# Mutating a helical minibinder against an anti-sigma factor antagonist

An arginine stands out at this site on a bacterial anti-sigma factor antagonist, carrying its positive charge on a helix right beside a leucine and an isoleucine. A 73-residue minibinder is modelled against this surface.

Target sequence: MASNFTITFEKGIVKIDLPSRLDATNTEGLQNDLKQFIGKKVEKLVFIATNLEYISSAGLRVIIFAKQKIGVDAHIFLIGASDAILNVVKMSGLDNFMTIQDSF

Starting binder: NNSMSKREEMKLFVKIVAEVFNLLDALLAAKSQEEREKIFEIVLKLEEKYKKRPRLRKYFKKERKKHKKIKNQ

Structure prediction before any mutation:
Amino acid sequence: MASNFTITFEKGIVKIDLPSRLDATNTEGLQNDLKQFIGKKVEKLVFIATNLEYISSAGLRVIIFAKQKIGVDAHIFLIGASDAILNVVKMSGLDNFMTIQDSF
Amino acid sequence: NNSMSKREEMKLFVKIVAEVFNLLDALLAAKSQEEREKIFEIVLKLEEKYKKRPRLRKYFKKERKKHKKIKNQ
Repeated sequence: MASNFTITFEKGIVKIDLPSRLDATNTEGLQNDLKQFIGKKVEKLVFIATNLEYISSAGLRVIIFAKQKIGVDAHIFLIGASDAILNVVKMSGLDNFMTIQDSF
Repeated sequence: NNSMSKREEMKLFVKIVAEVFNLLDALLAAKSQEEREKIFEIVLKLEEKYKKRPRLRKYFKKERKKHKKIKNQ
């Protein structure tokens, strides 16, 4: 199947609309889609997590990949995440380089 | 010269967070106490190496608190 991710890039902002699950079955696809932004000037990288119900360690690694390869200078946002997702993100330490918000 | 820019400090910070994340993930997959002890040793060496960098020192202090229960198991 083609990409399962809605991704936009406008005015320096990459927005990724995450599905209900981000795990080993779909993270390679997301990572491949994100590679197109390597070397571009990205000011904000926004993960829309309003539909996200589950994230595995593979999913968390893709967020680390995005920060390392696309967004060292960018602000990374996690938008609309449930308490369950926030607990996973905080336990992994990724909250140290993300802004957690209800809306963008 | 010998000072890092804010950008290079963030690159280092994210790199070390990624390394610790991978080590903690390996800890969950470890099958022996010997393997767990080797992983903890690596994390402690990373903390010692970067203890003079304020952002990393704060990060490691926070991580020790979170994972205290795993260490005591």

That arginine is the target's Arg61, and it meets Phe21, Asn22 and Asp25 on helix 1 of the binder. Binder helix 3 reaches the target around Lys90, Met91 and Asp95. All structures and outcomes here come from calculation, with nothing measured at the bench. Each mutant is made from and compared with the template, meaning the best design so far.

## 1. F21S

The binder's Phe21, on helix 1, lies among target residues Ser57, Leu60, Arg61, Ile64 and Ser92. With serine in its place, the mutant scores far below the template and has no reliably predicted binding mode. The ring probably fills a largely nonpolar hollow that a small hydroxyl side chain would leave empty.

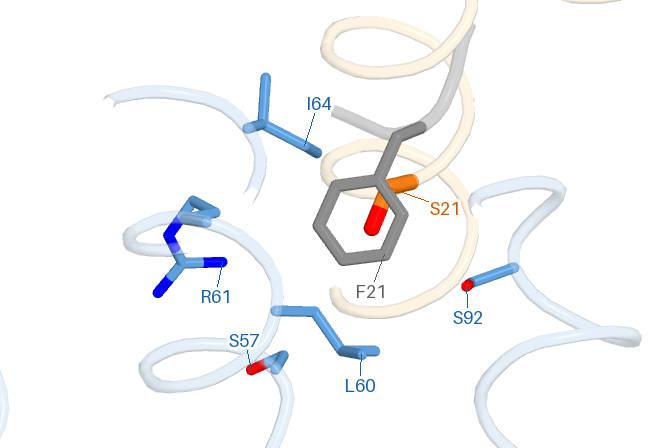
F21S, with the old side chain in gray, the new one in orange, and target residues Ser57, Leu60, Arg61, Ile64 and Ser92 in blue. In every panel, a dashed line is a polar contact in that particular model; the description keeps to bonds found in a majority of the models.

## 2. D25E

A turn further along, the binder's Asp25 forms a salt bridge with target Arg61. Glutamate keeps the charge and adds a methylene. This mutant scores far above the starting design and becomes the template. Glu25 hydrogen-bonds to target Ser57, although the salt bridge is not seen in this model. The extra reach likely lets the carboxylate settle in a better position.

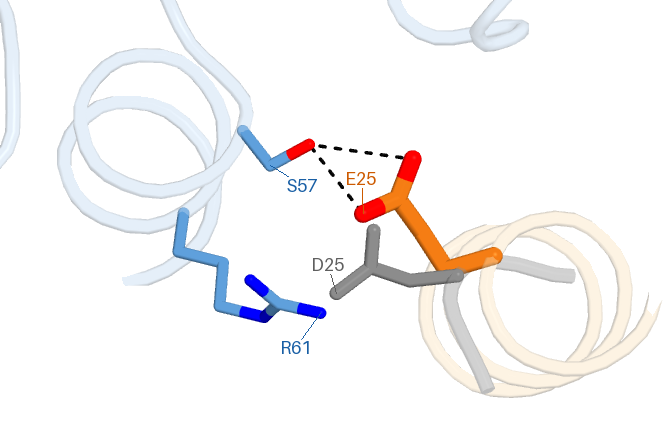
D25E beside target Ser57 and Arg61.

## 3. Y59F

Tyr59, on binder helix 3, rests against target Asn96, and phenylalanine removes only its hydroxyl. The result scores far below the template, and the binder can no longer be placed with confidence. The hydroxyl may serve some polar role, but the packing contact alone does not explain so large a loss.

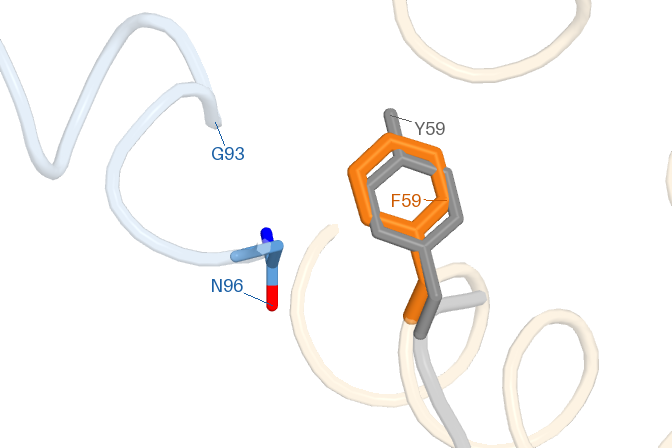
Y59F laid onto the template's pose, near target Gly93 and Asn96.

## 4. K66H

Also on helix 3, the binder's Lys66 hydrogen-bonds to the backbone of target Lys90 and leans on Met91. Histidine here scores below the template. It still touches Met91 but loses the hydrogen bond, and elsewhere binder Met10 and Ala18 part from target Val72 and Ile64, respectively. Histidine is probably too short to reach the backbone as lysine does.

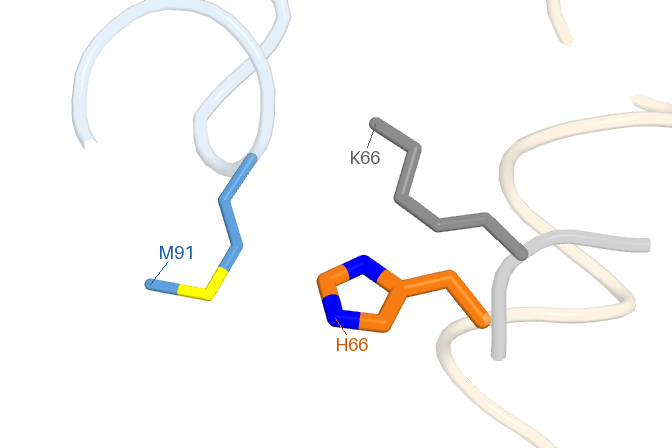
K66H next to target Met91, with the old binder laid onto the new pose.

## 5. V14Y

Val14, in the middle of binder helix 1, sits against target Lys67, Gln68 and Phe97. The tyrosine mutant scores far below the template, with no convincing complex predicted. The space seems to suit a compact side chain, and a phenol ring may wedge the two proteins apart.

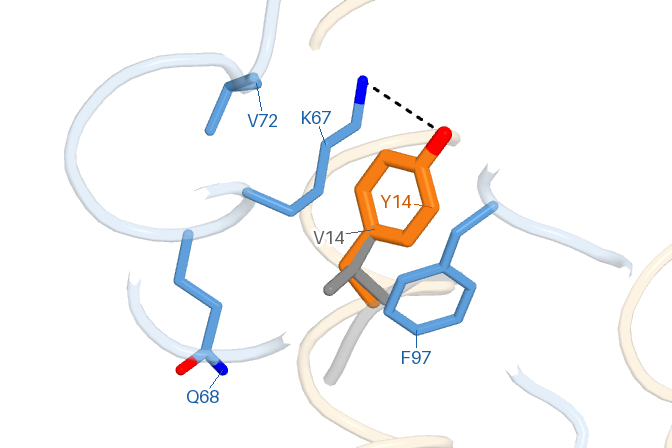
V14Y among target Lys67, Gln68, Val72 and Phe97.

## 6. R7I

Near the start of helix 1, the binder's Arg7 lies against target Asp73 and forms a salt bridge with it. Changed to isoleucine, the design scores far below the template, and its placement on the target becomes uncertain. A short, uncharged side chain cannot pair with the aspartate, so this end of the helix presumably loses an anchor.

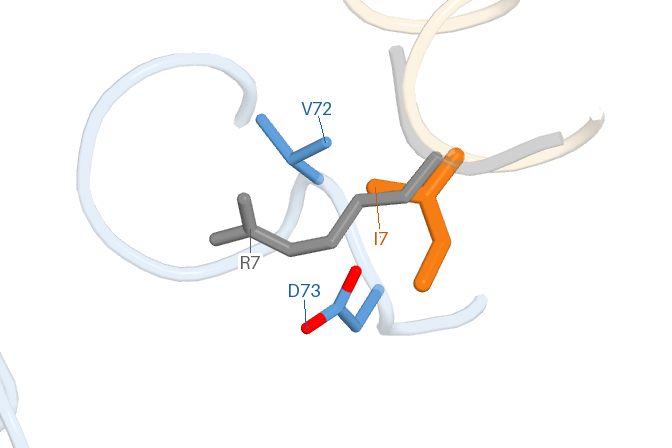
R7I with target Val72 and Asp73.

## 7. K11W

One turn along, the binder's Lys11 touches Val72 in a target loop. Tryptophan at this position scores below the template. The indole keeps the Val72 contact and finds no new partner. The contacts do not account for the drop, though trading a charge for a large, possibly exposed ring could contribute.

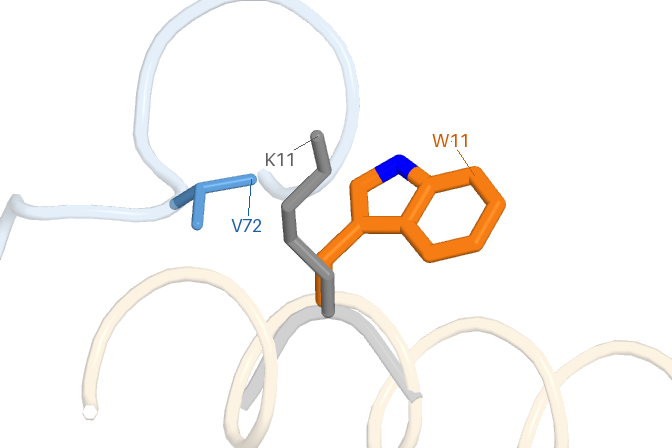
K11W beside target Val72.

## 8. F13S

Phe13, on binder helix 1, lies against target Asn96. Cutting it back to serine gives a mutant that scores far below the template and has no well-defined docking position. The ring may supply both a surface for Asn96 and support for the binder's own fold, neither of which serine could offer.

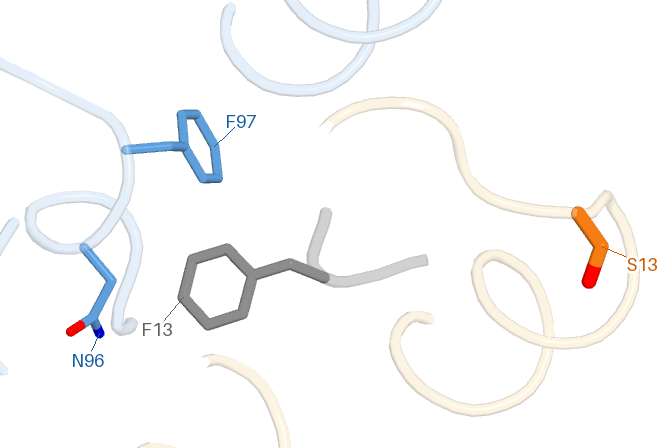
F13S laid onto the template's pose, with target Asn96 and Phe97.

## 9. M10E

The binder's Met10, on helix 1, contacts target Lys67 and Val72. With glutamate there, the mutant scores above the template and replaces it, so D25E/M10E goes forward. Glu10 gives up Val72 but stays against Lys67 and adds a salt bridge to it, while binder Arg7 picks up contact with Val72. Matching the lysine's charge is the likely benefit.

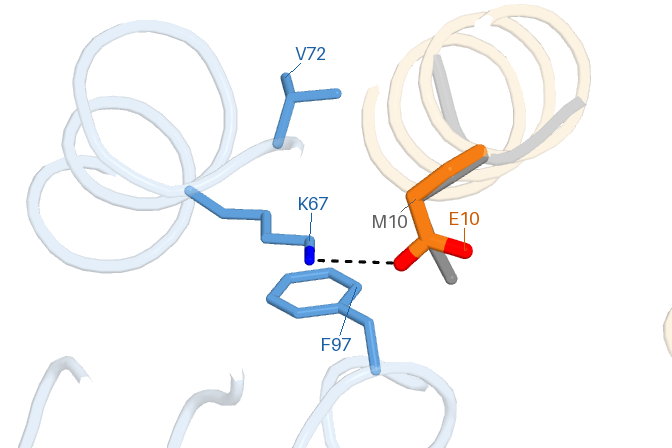
M10E with target Lys67, Val72 and Phe97.

## 10. E10W

The binder's new Glu10, paired with target Lys67, now becomes tryptophan. This scores far below the template. Trp10 touches target Lys67, Val72 and Phe97 and even hydrogen-bonds to the Val72 backbone, but the salt bridge is gone and binder Arg7 loses Val72. Charge pairing appears to be worth more here than broader contact.

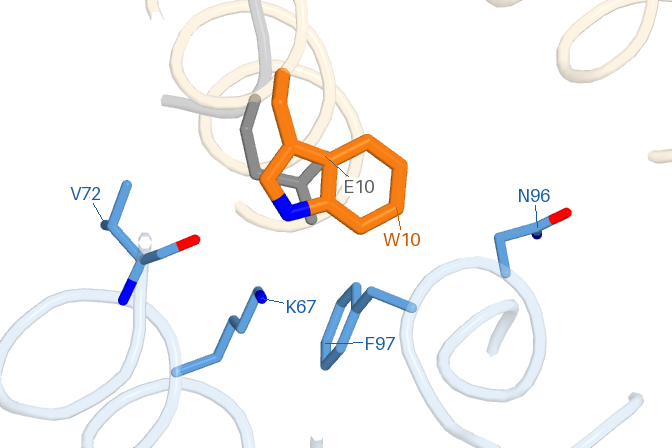
E10W among target Lys67, Val72, Asn96 and Phe97.

## 11. E25F

In the current template, Glu25 on binder helix 1 both hydrogen-bonds to target Ser57 and forms a salt bridge with Arg61. Phenylalanine in its place scores far below the template. The ring rests on Ser57 without either polar interaction, and binder Arg7 again leaves target Val72. This spot seems to call for a carboxylate.

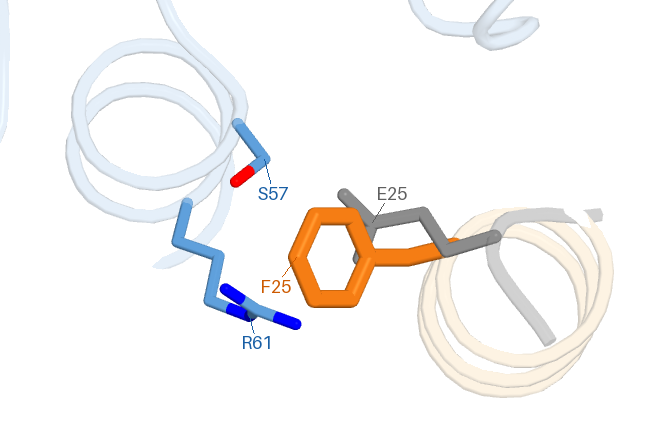
E25F beside target Ser57 and Arg61.

## 12. V14Y

Tyrosine replaces the binder's Val14 again, this time with Glu10 a turn away. The valine still contacts target Lys67, Gln68 and Phe97. As before, the mutant scores far below the template and yields no trustworthy bound arrangement. The same result in both backgrounds points to a local lack of room.

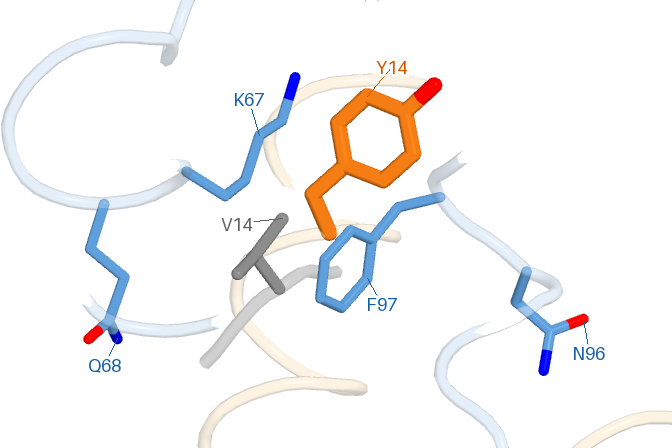
V14Y with target Lys67, Gln68, Asn96 and Phe97.

## 13. F21P

The binder's Phe21, now nestled among target Ser57, Leu60, Arg61 and Ser92, is changed to proline. The design scores far below the template, and no dependable complex emerges. Like serine, proline removes the ring, which is probably the shared problem. It may also distort helix 1, since it lacks a backbone amide hydrogen.

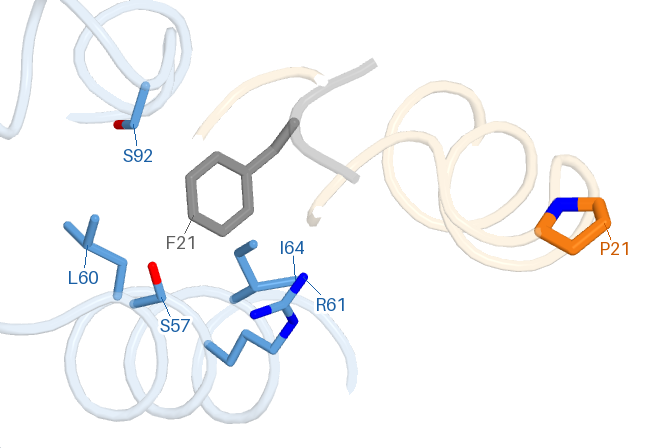
F21P laid onto the template's pose, with target Ser57, Leu60, Arg61, Ile64 and Ser92.

## 14. Y59L

Leucine takes the place of binder Tyr59, the helix 3 neighbour of target Asn96. This mutant scores far below the template. Leu59 only grazes Asn96, and binder Arg7 loses its contact with target Val72. Taken with Y59F, this suggests that hydrophobicity is not enough and that tyrosine's full length or polar tip matters.

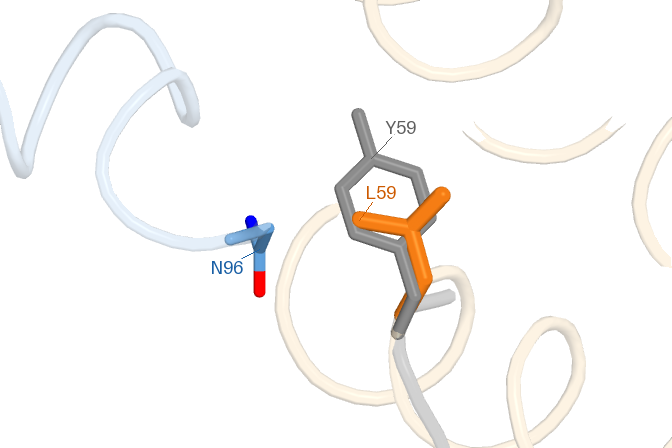
Y59L next to target Asn96.

## 15. E63F

Glu63, on binder helix 3, makes only glancing contact with target Met91, Gly93 and Asn96. Its phenylalanine mutant scores below the template. The ring finds no stable partner on the target, and other contacts shift. Binder Glu25 settles against target Ser57 and binder His67 hydrogen-bonds to the Met91 backbone, while binder Arg7 and Tyr59 lose target Val72 and Asn96, respectively. Those losses may outweigh the gains.

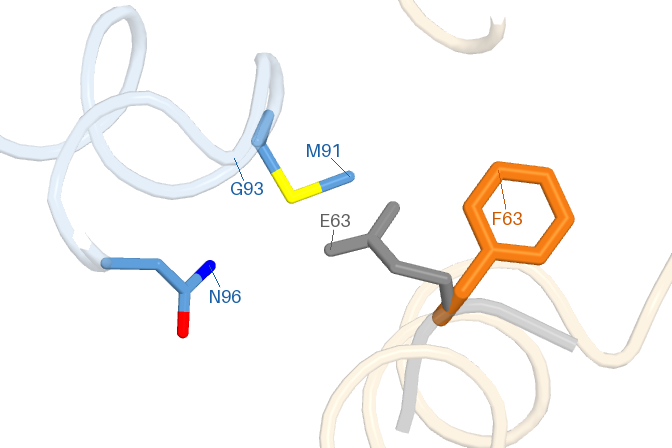
E63F near target Met91, Gly93 and Asn96.

## 16. H67F

In the template, the binder's His67 on helix 3 has no persistent contact with the target. Phenylalanine there scores above the template, and D25E/M10E/H67F is carried forward. Phe67 has no persistent target contact either, so the interface offers no direct explanation. Better packing within the binder is one possibility.

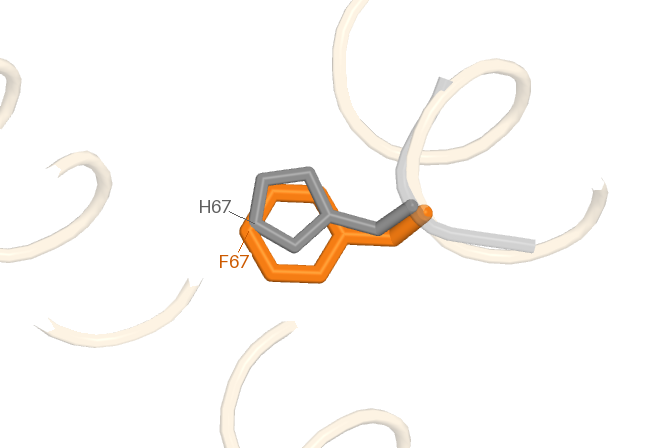
H67F, with no target residue close enough to be drawn.

## 17. E25A

The binder's Glu25, still engaging target Ser57 and Arg61, is trimmed to alanine. The mutant scores below the template, and Ala25 makes no lasting contact with the target. Losing the hydrogen bond and salt bridge is the likely cost. The drop is milder than with phenylalanine, perhaps because there is no bulky ring to accommodate.

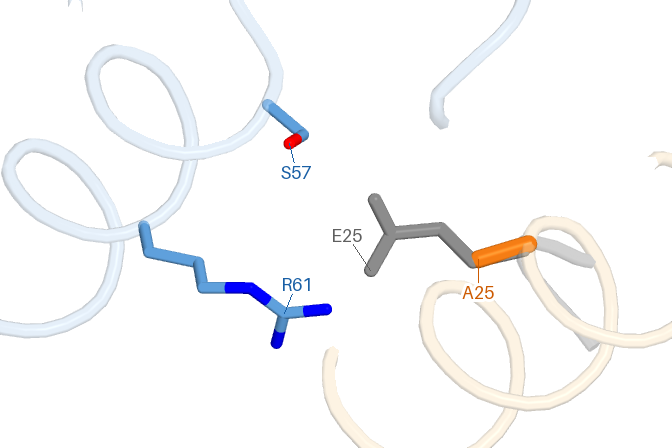
E25A with target Ser57 and Arg61.

## 18. R55Y

Arg55, on binder helix 3, hydrogen-bonds to the backbone of target Asn96. With tyrosine substituted, the design scores below the template. Tyr55 does not stay in touch with the target, probably because its rigid ring cannot bring a donor to the carbonyl as the long, flexible arginine does.

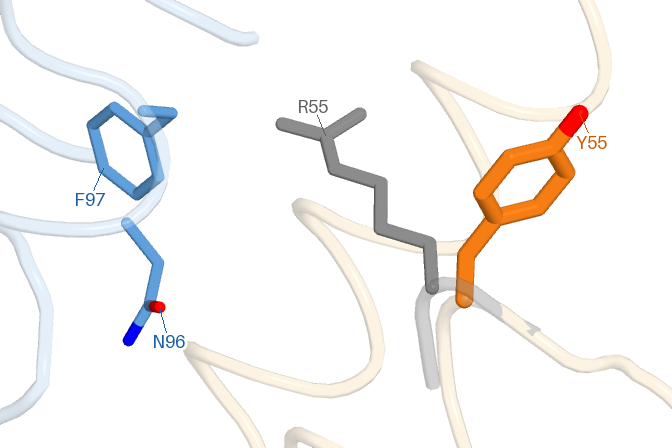
R55Y near target Asn96 and Phe97.

## The resulting design

The best design overall is D25E/M10E/H67F, which scores far above the starting binder and has a confidently predicted interface.

Final binder: NNSMSKREEEKLFVKIVAEVFNLLEALLAAKSQEEREKIFEIVLKLEEKYKKRPRLRKYFKKERKKFKKIKNQ

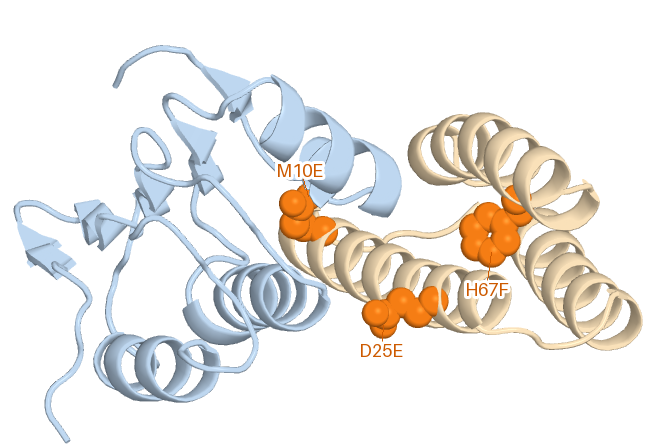
The whole final complex, with the target in pale blue, the binder in pale orange and the side chains that differ from the start as orange spheres.

## What this target wants from a binder

Along binder helix 1, the predictions favor a nonpolar middle flanked by matched charges. The middle needs an aromatic Phe21 against target Leu60 and Arg61, a compact Val14 by target Lys67, Gln68 and Phe97, and Phe13 against target Asn96. Binder Val17, Ala18 and Leu24 extend this face and Asn22 hydrogen-bonds to target Arg61, though no mutant tests them. At one end, binder Arg7 and Glu10 pair with target Asp73 and Lys67. At the other, binder Glu25 reaches target Ser57 and Arg61 and is preferred to the shorter aspartate.

On binder helix 3, the predictions favor long hydrogen-bond donors, Arg55 and Lys66, that reach the target backbone, along with tyrosine at position 59 beside target Asn96. Phenylalanine is preferred to histidine at binder position 67, for reasons the contacts do not reveal.

The models argue against removing the rings at binder positions 13 and 21, crowding position 14, or replacing the charged residues at and around the interface with hydrophobic or aromatic ones. At those charged positions, predicted binding seems to depend more on the right charge and reach than on how much of the target a side chain touches.